Interviewer: The target is a GreA/GreB family elongation factor from Dyadobacter.

Target sequence: MEGNTPIILRESDFRILKRYVAKMPPNESTESILLYWDLRSAIVVEDEILPENCVRLNSTVKVKEWASNQIMEFSIVTPELANSEKRRISFLDPLGAAFIGLCKMEKIEREIYGNTKCFKILDVRHPTNQVKI

Starting nanobody, numbered sequentially: QVQLVESGGGLVQPGGSLRLSCAASRSISSIYEMGWYRQAPGKERESVASHARYFPPSYADSVKGRFTISRDNAKNTVYLQMNSLKPEDTAVYYCTTSLSWGGELSWGQGTQVTVSS

Predicted structure:
Amino acid sequence: MEGNTPIILRESDFRILKRYVAKMPPNESTESILLYWDLRSAIVVEDEILPENCVRLNSTVKVKEWASNQIMEFSIVTPELANSEKRRISFLDPLGAAFIGLCKMEKIEREIYGNTKCFKILDVRHPTNQVKI
Amino acid sequence: QVQLVESGGGLVQPGGSLRLSCAASRSISSIYEMGWYRQAPGKERESVASHARYFPPSYADSVKGRFTISRDNAKNTVYLQMNSLKPEDTAVYYCTTSLSWGGELSWGQGTQVTVSS
Repeated sequence: MEGNTPIILRESDFRILKRYVAKMPPNESTESILLYWDLRSAIVVEDEILPENCVRLNSTVKVKEWASNQIMEFSIVTPELANSEKRRISFLDPLGAAFIGLCKMEKIEREIYGNTKCFKILDVRHPTNQVKI
Repeated sequence: QVQLVESGGGLVQPGGSLRLSCAASRSISSIYEMGWYRQAPGKERESVASHARYFPPSYADSVKGRFTISRDNAKNTVYLQMNSLKPEDTAVYYCTTSLSWGGELSWGQGTQVTVSS
């Protein structure tokens, strides 16, 4: 059994994620099932209490894949904001779902696109009030 | 590695239509991104259309409204419907796939499309 460290979500993100998961067909995909399980065991806190080093919606994460030593950086967003050129990945994408509710320096093992992959979260950044044009 | 074989190219008059097909050696239901590139003589290869899972389809400005990417999972085939063809669409068209976001592309061998009177 994998480690059962619960993910940590701010209340506003929990409501958004739960709404999207509730709209999915029950036998959709492994990715949908993974997010469903994470939400069932999530620790939900008031938005103000969520630690700064924890991943939330609209955060940019920098992650390292162990096997390849490849470093990736992307933002995790709602599906309608997904944009590959701007490196914005939907939380419905298994790559995005893997990191929501985890914190900097955590290591995580997930099945992503049919392959077991291990990552470490190197950095977490949060959005500013900049205009995004 | 996914093997890709394109077909459906040929000679067509301006304003005509062609439908390119791309057969894949593995189930396309497990493929993250599918795309089409083209290369005209003496020019760099350019993206024409792409569709990754969890993103809307994307098209080059020069083909928007005329070209449509699609897939048929049962036939294991990716398509490019090309309408209102112009002489500047003349190129070798390549099918591409990727298994992950930002992943390495697999390429077909290409199919020639020539738009000429």

Designer: All structures and effects described here come from a prediction model and its rating of the interface, not from measurement.

Interviewer: What does Trp101Phe do in the binder's CDR3? The tryptophan lies against the target's Phe74, Arg87, Ile89 and Leu95 and hydrogen-bonds to Ser84.

Designer: It is expected to reduce affinity. The model cannot place this variant reliably, but phenylalanine lacks the indole NH, so losing the Ser84 bond may matter.

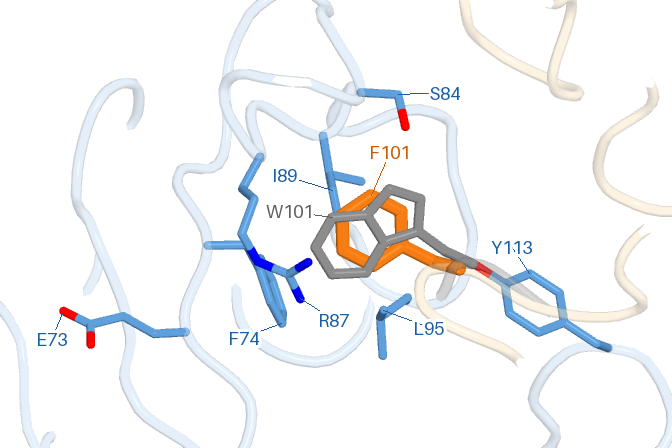
Trp101Phe near target Phe74, Ser84 and Ile89, with the old side chain gray, the new one orange and target residues blue. Each close-up shows one of several predicted models, with close polar atoms joined by dashes; the text follows the consensus of the predictions, so the two can differ.

Interviewer: And Tyr54Ala in CDR2, where the ring rests on the target's Leu92, Asp93 and Pro94?

Designer: That variant is far less likely to bind, by the model. No dependable pose emerges; presumably a methyl group cannot cover the surface the ring did.

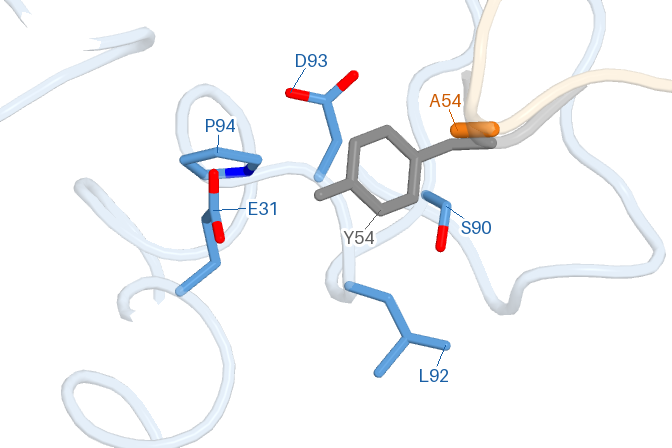
Tyr54Ala laid onto the earlier pose, near target Leu92, Asp93 and Pro94.

Interviewer: Suppose Trp101Phe comes with Ser98Ala and Leu105Lys, at two CDR3 positions without stable target contacts.

Designer: Expected affinity falls sharply, and the pose is uncertain. Trp101Phe is unfavorable alone, but the shares of the other two cannot be separated.

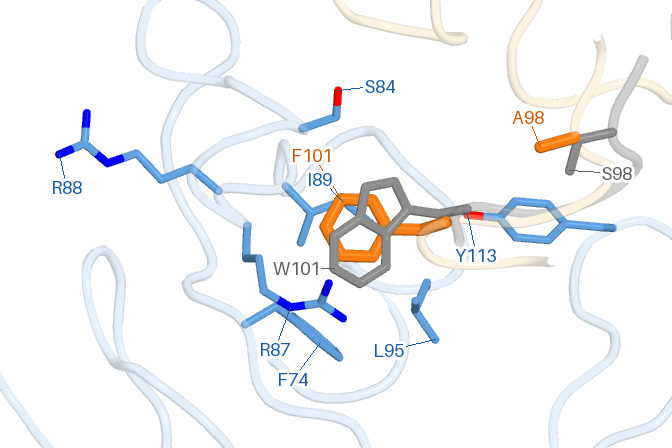
Trp101Phe and Ser98Ala, with target Phe74, Arg87, Ile89 and Leu95.

Interviewer: What about Phe55Ser and Ser58Asn in CDR2, plus Leu105Lys? Of the old residues, only Phe55 holds the target steadily, at Ala82, Asn83 and Ser84.

Designer: Together they are expected to enhance affinity, and this becomes the reference. The binder shifts: Ser55 meets Pro79, Asn58 hydrogen-bonds to the Ala82 backbone, and Lys105 grazes Glu85. The binder's Glu33 and Tyr37 gain hydrogen bonds to Ser84 and Glu85, and its Tyr54 backbone gains one to Ser90, while Trp101 loses its bond to Ser84. These polar pairings may explain the gain, though no single substitution can take credit.

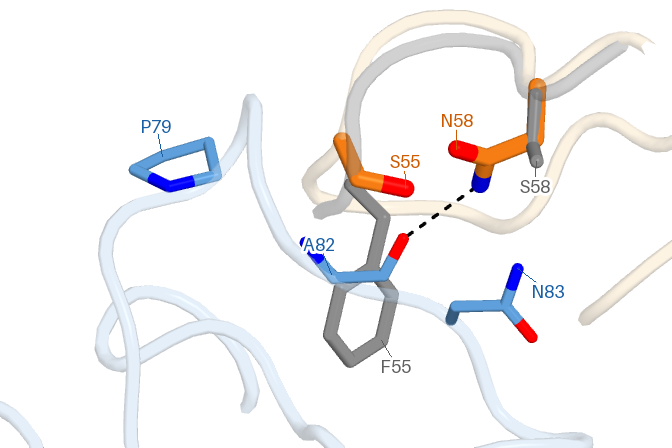
Phe55Ser and Ser58Asn near target Pro79, Ala82 and Asn83, with the old binder laid onto the new pose.

Interviewer: What if Asn58Ser reverts the residue bonded to the Ala82 backbone?

Designer: Predicted affinity is essentially unchanged, and the reference keeps Asn58. Serine has no lasting contact, while Trp101 picks up a hydrogen bond to the target's Arg88 backbone. The Ala82 bond seems dispensable, or is offset.

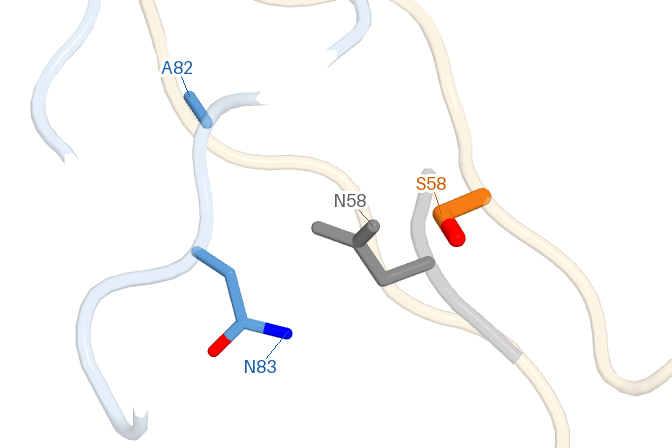
Asn58Ser beside target Ala82 and Asn83.

Interviewer: How does Trp101Phe fare in this reference, where tryptophan contacts the target's Phe74, Ser84, Arg87, Ile89 and Leu95?

Designer: Here the variant is more likely to bind, by the model, and becomes the reference. Phenylalanine keeps those neighbors and adds Arg88. With the tryptophan's Ser84 bond already gone, the smaller ring probably gives up little and fits better. The same substitution can have opposite effects in different poses.

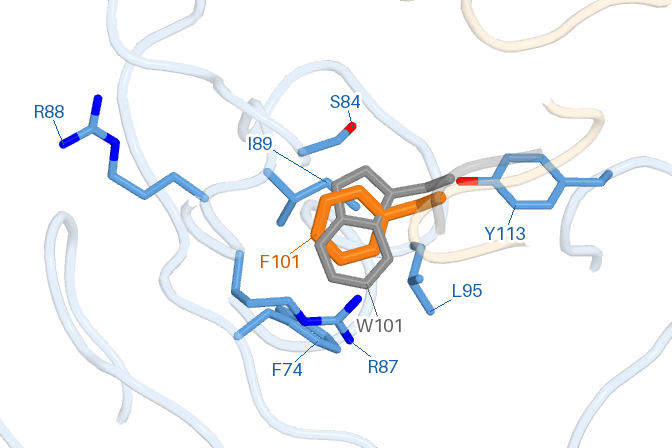
Trp101Phe among target Phe74, Arg87, Arg88, Ile89 and Leu95.

Interviewer: In CDR1, Glu33 hydrogen-bonds to the target's Ser84. What about Glu33Val?

Designer: The model expects reduced affinity. Valine only brushes Ser84 and has no side-chain oxygen to accept its hydrogen bond, which is the likely cost.

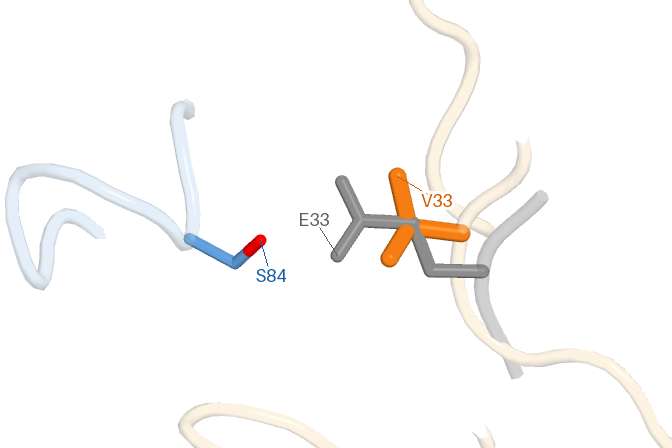
Glu33Val beside target Ser84.

Interviewer: And Phe101Gln, replacing the ring against the target's Phe74, Ile89, Leu95 and their neighbors?

Designer: Binding becomes much less likely, by the model, with no trustworthy pose. A flexible polar amide probably suits this largely hydrophobic patch poorly.

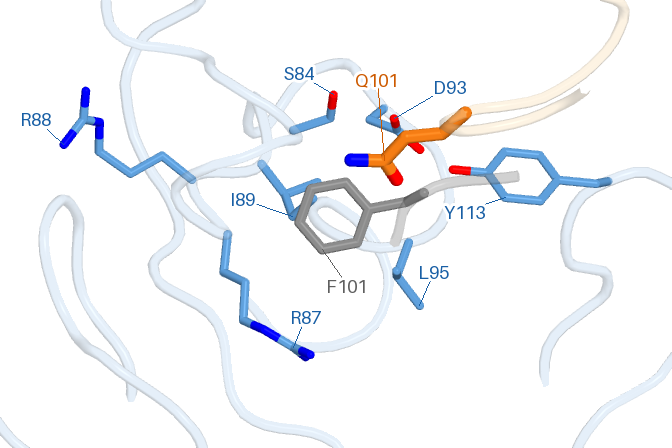
Phe101Gln near target Arg87, Ile89 and Leu95.

Interviewer: Tyr54 covers the target's Leu92, Asp93 and Pro94, and its backbone bonds to Ser90. What does Tyr54Ile do?

Designer: It is expected to reduce affinity greatly. Isoleucine retains only Leu92. Hydrophobicity alone seems insufficient without the reach and flat face of the ring.

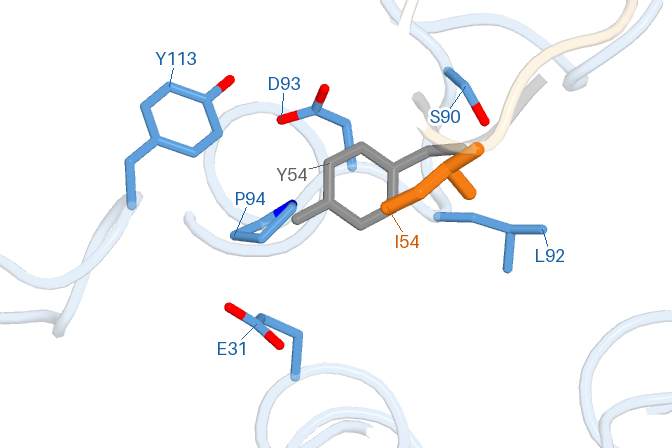
Tyr54Ile with target Ser90, Leu92, Asp93 and Pro94.

Interviewer: Ser55 sits against the target's Pro79. What happens with Ser55Phe, restoring the original residue?

Designer: Predicted affinity drops steeply, and the model settles on no pose. The starting design accommodates phenylalanine, but the shifted arrangement may leave it no room.

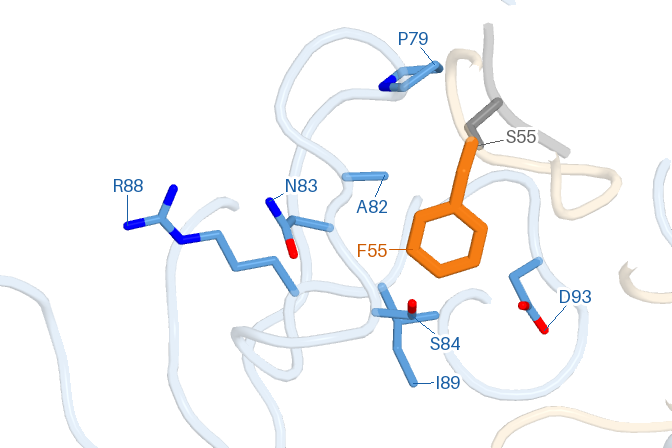
Ser55Phe near target Pro79, Ala82 and Asn83.

Interviewer: Take Tyr32Lys, Tyr54Asp and Gly102Asp together. Tyr32, in CDR1, bonds to the target's Asp93 and leans on it and Tyr113; Tyr54 covers Leu92 through Pro94; Gly102, in CDR3, skims Arg87.

Designer: By the model, this variant is far less likely to bind. Its placement is unreliable, and blame cannot be divided. Both rings disappear, and Asp54 could put a negative charge beside the target's Asp93.

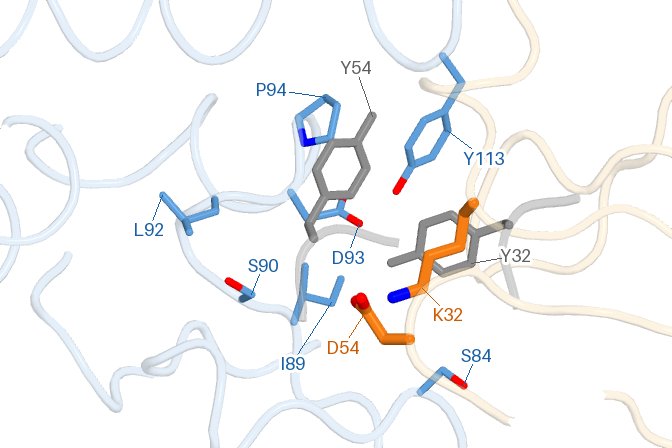
Tyr32Lys and Tyr54Asp near target Leu92, Asp93, Pro94 and Tyr113.

Interviewer: What about Glu33Asp, Asn58Arg and Lys105Asn? Glu33 bonds to the target's Ser84, Asn58 to the Ala82 backbone, and Lys105 now forms a salt bridge with Glu85.

Designer: The combination is expected to reduce affinity. The shorter Asp33 scarcely reaches Ser84, and Asn105 loses the salt bridge. Arg58 bonds to the Glu80 backbone but sits near the target's like-charged Arg88. Any of these could contribute.

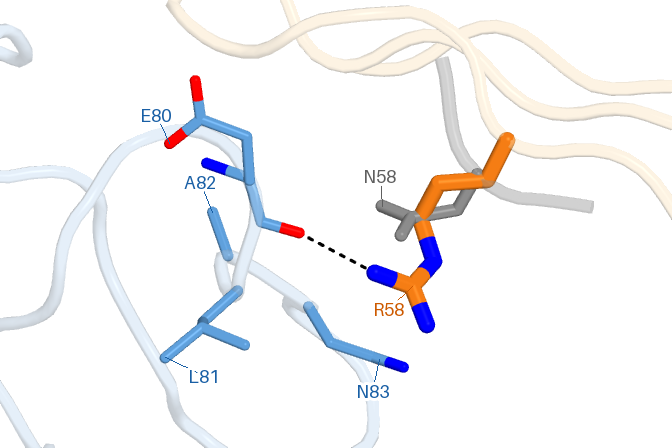
Asn58Arg with target Glu80, Ala82 and Asn83.

Interviewer: And Tyr54Phe, Pro56Leu and Phe101Met? Tyr54 lies on the target's Leu92 through Pro94, CDR2's Pro56 on Pro79 and Glu80, and Phe101 on the patch around Ile89.

Designer: A large loss of affinity is expected, and no pose is convincing. A hydroxyl, a loop-stiffening proline and an aromatic ring go at once, so this doesn't show whether phenylalanine alone would serve at 54.

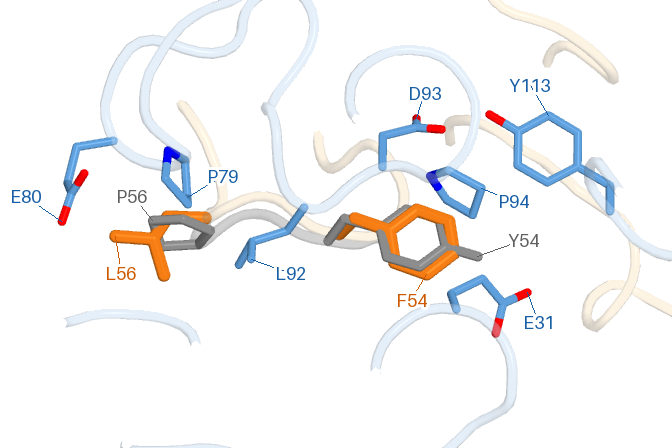
Tyr54Phe and Pro56Leu near target Pro79, Glu80, Leu92 and Pro94.

Interviewer: What does Tyr32Phe do alone, given the tyrosine's hydrogen bond to the target's Asp93 and its packing there and on Tyr113?

Designer: It makes binding less likely, by the model. Phenylalanine makes only glancing contact with both, suggesting that the hydroxyl's bond also holds the ring in place.

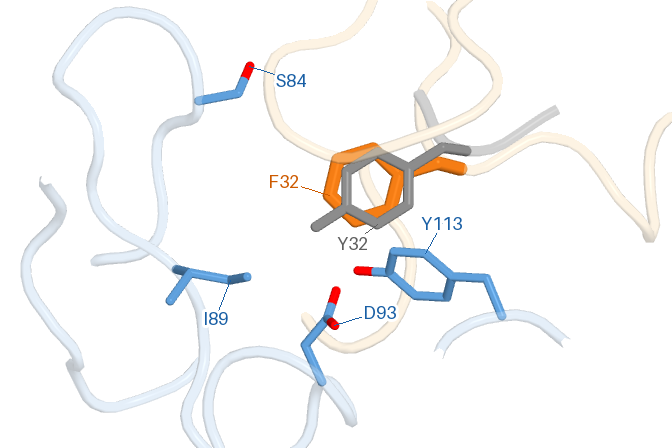
Tyr32Phe with target Asp93 and Tyr113.

Interviewer: Consider Tyr32Lys, Asn58Arg and Phe101Met, whose old residues meet the target at Asp93 and Tyr113, at Ala82, and around Ile89, respectively.

Designer: They are expected to reduce affinity severely, leaving the pose unresolved. Replacing two contacting rings with flexible chains is a plausible cause, though none of these substitutions is isolated.

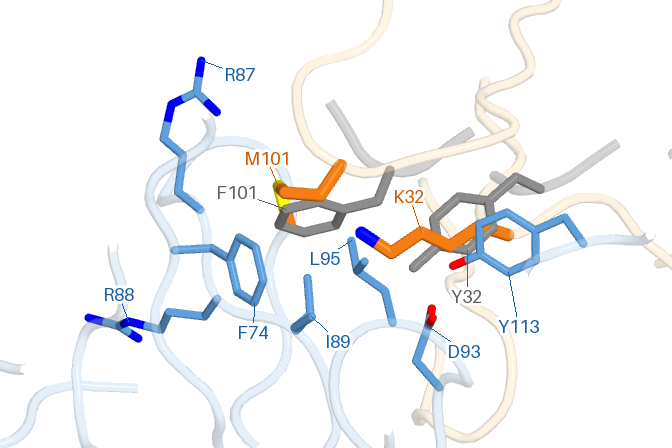
Phe101Met and Tyr32Lys near target Phe74, Ile89, Asp93 and Tyr113.

Interviewer: What about Ala52Gly, at a CDR2 position with no consistent target contact?

Designer: This is expected to enhance affinity and becomes the reference. Glycine makes no steady contact either, but its neighbors rearrange. Ser55 moves onto the target's Ala82 and Asn58 onto Asn83, while Ser55 and Pro56 leave Pro79 and the Tyr54 backbone loses its Ser90 bond. Glycine's backbone freedom may let the loop settle better; the contacts alone don't explain the gain.

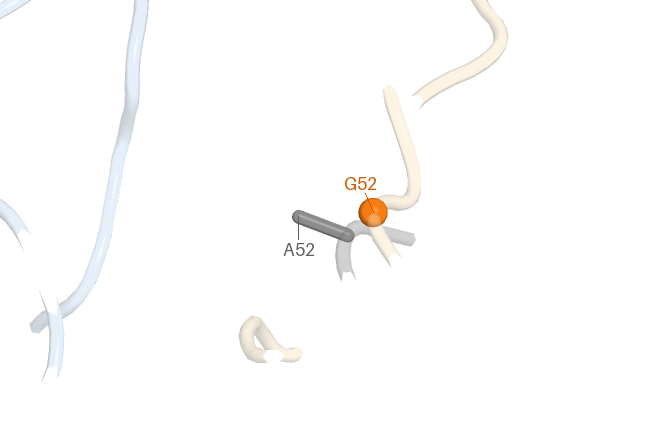
Ala52Gly, with no target residue close enough to be drawn.

Interviewer: And Phe101Gln in this reference, where the ring contacts the target's Phe74, Ser84, Arg87, Ile89 and Leu95?

Designer: Again, the model finds binding much less likely. Glutamine touches Ile89, Leu95 and Tyr113 but loses Phe74, Ser84 and Arg87, so it apparently cannot fill the ring's place.

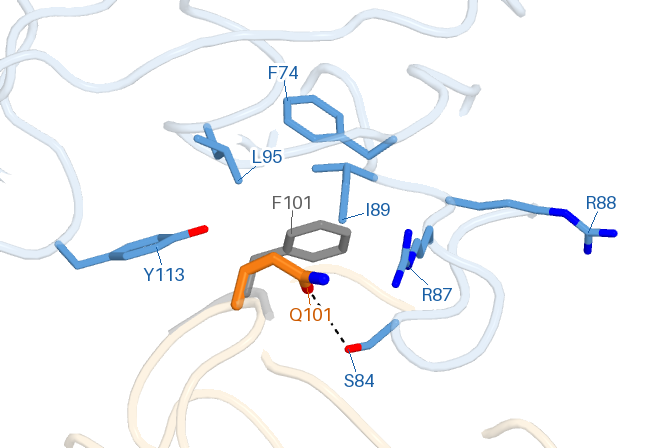
Phe101Gln with target Phe74, Ile89, Leu95 and Tyr113.

Interviewer: Which design is best overall?

Designer: The one carrying Ala52Gly, Phe55Ser, Ser58Asn, Trp101Phe and Leu105Lys. It is far more likely to bind than the starting nanobody, by the model, although confidence in its interface is moderate.

Its sequence is: QVQLVESGGGLVQPGGSLRLSCAASRSISSIYEMGWYRQAPGKERESVASHGRYSPPNYADSVKGRFTISRDNAKNTVYLQMNSLKPEDTAVYYCTTSLSFGGEKSWGQGTQVTVSS

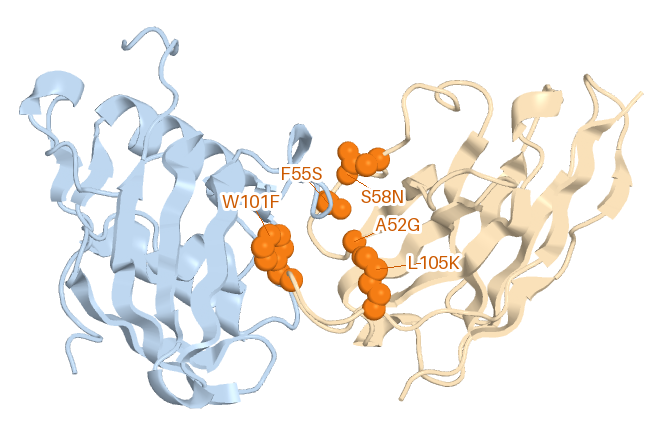
The final complex, with the target pale blue, the binder pale orange and side chains that differ from the start as orange spheres.

Interviewer: What does this target want from a binder?

Designer: The predictions favor three aromatic anchors: Phe101 on the target's Phe74, Ile89 and Leu95; Tyr54 across Leu92, Asp93 and Pro94; and Tyr32 against Tyr113, with its hydroxyl bonded to Asp93. They also favor polar partners for the target's Ser84 and Glu85: Glu33 for the serine, and Lys105 and framework Tyr37 for the glutamate, though those last two are never varied alone. In CDR2 they prefer glycine at 52 and a small serine at 55, while 58 tolerates asparagine or serine.

In this pose, they argue against bulk at 55, a polar amide at 101, aliphatic replacements at 54, and losing the hydrogen bonds at 32 or 33.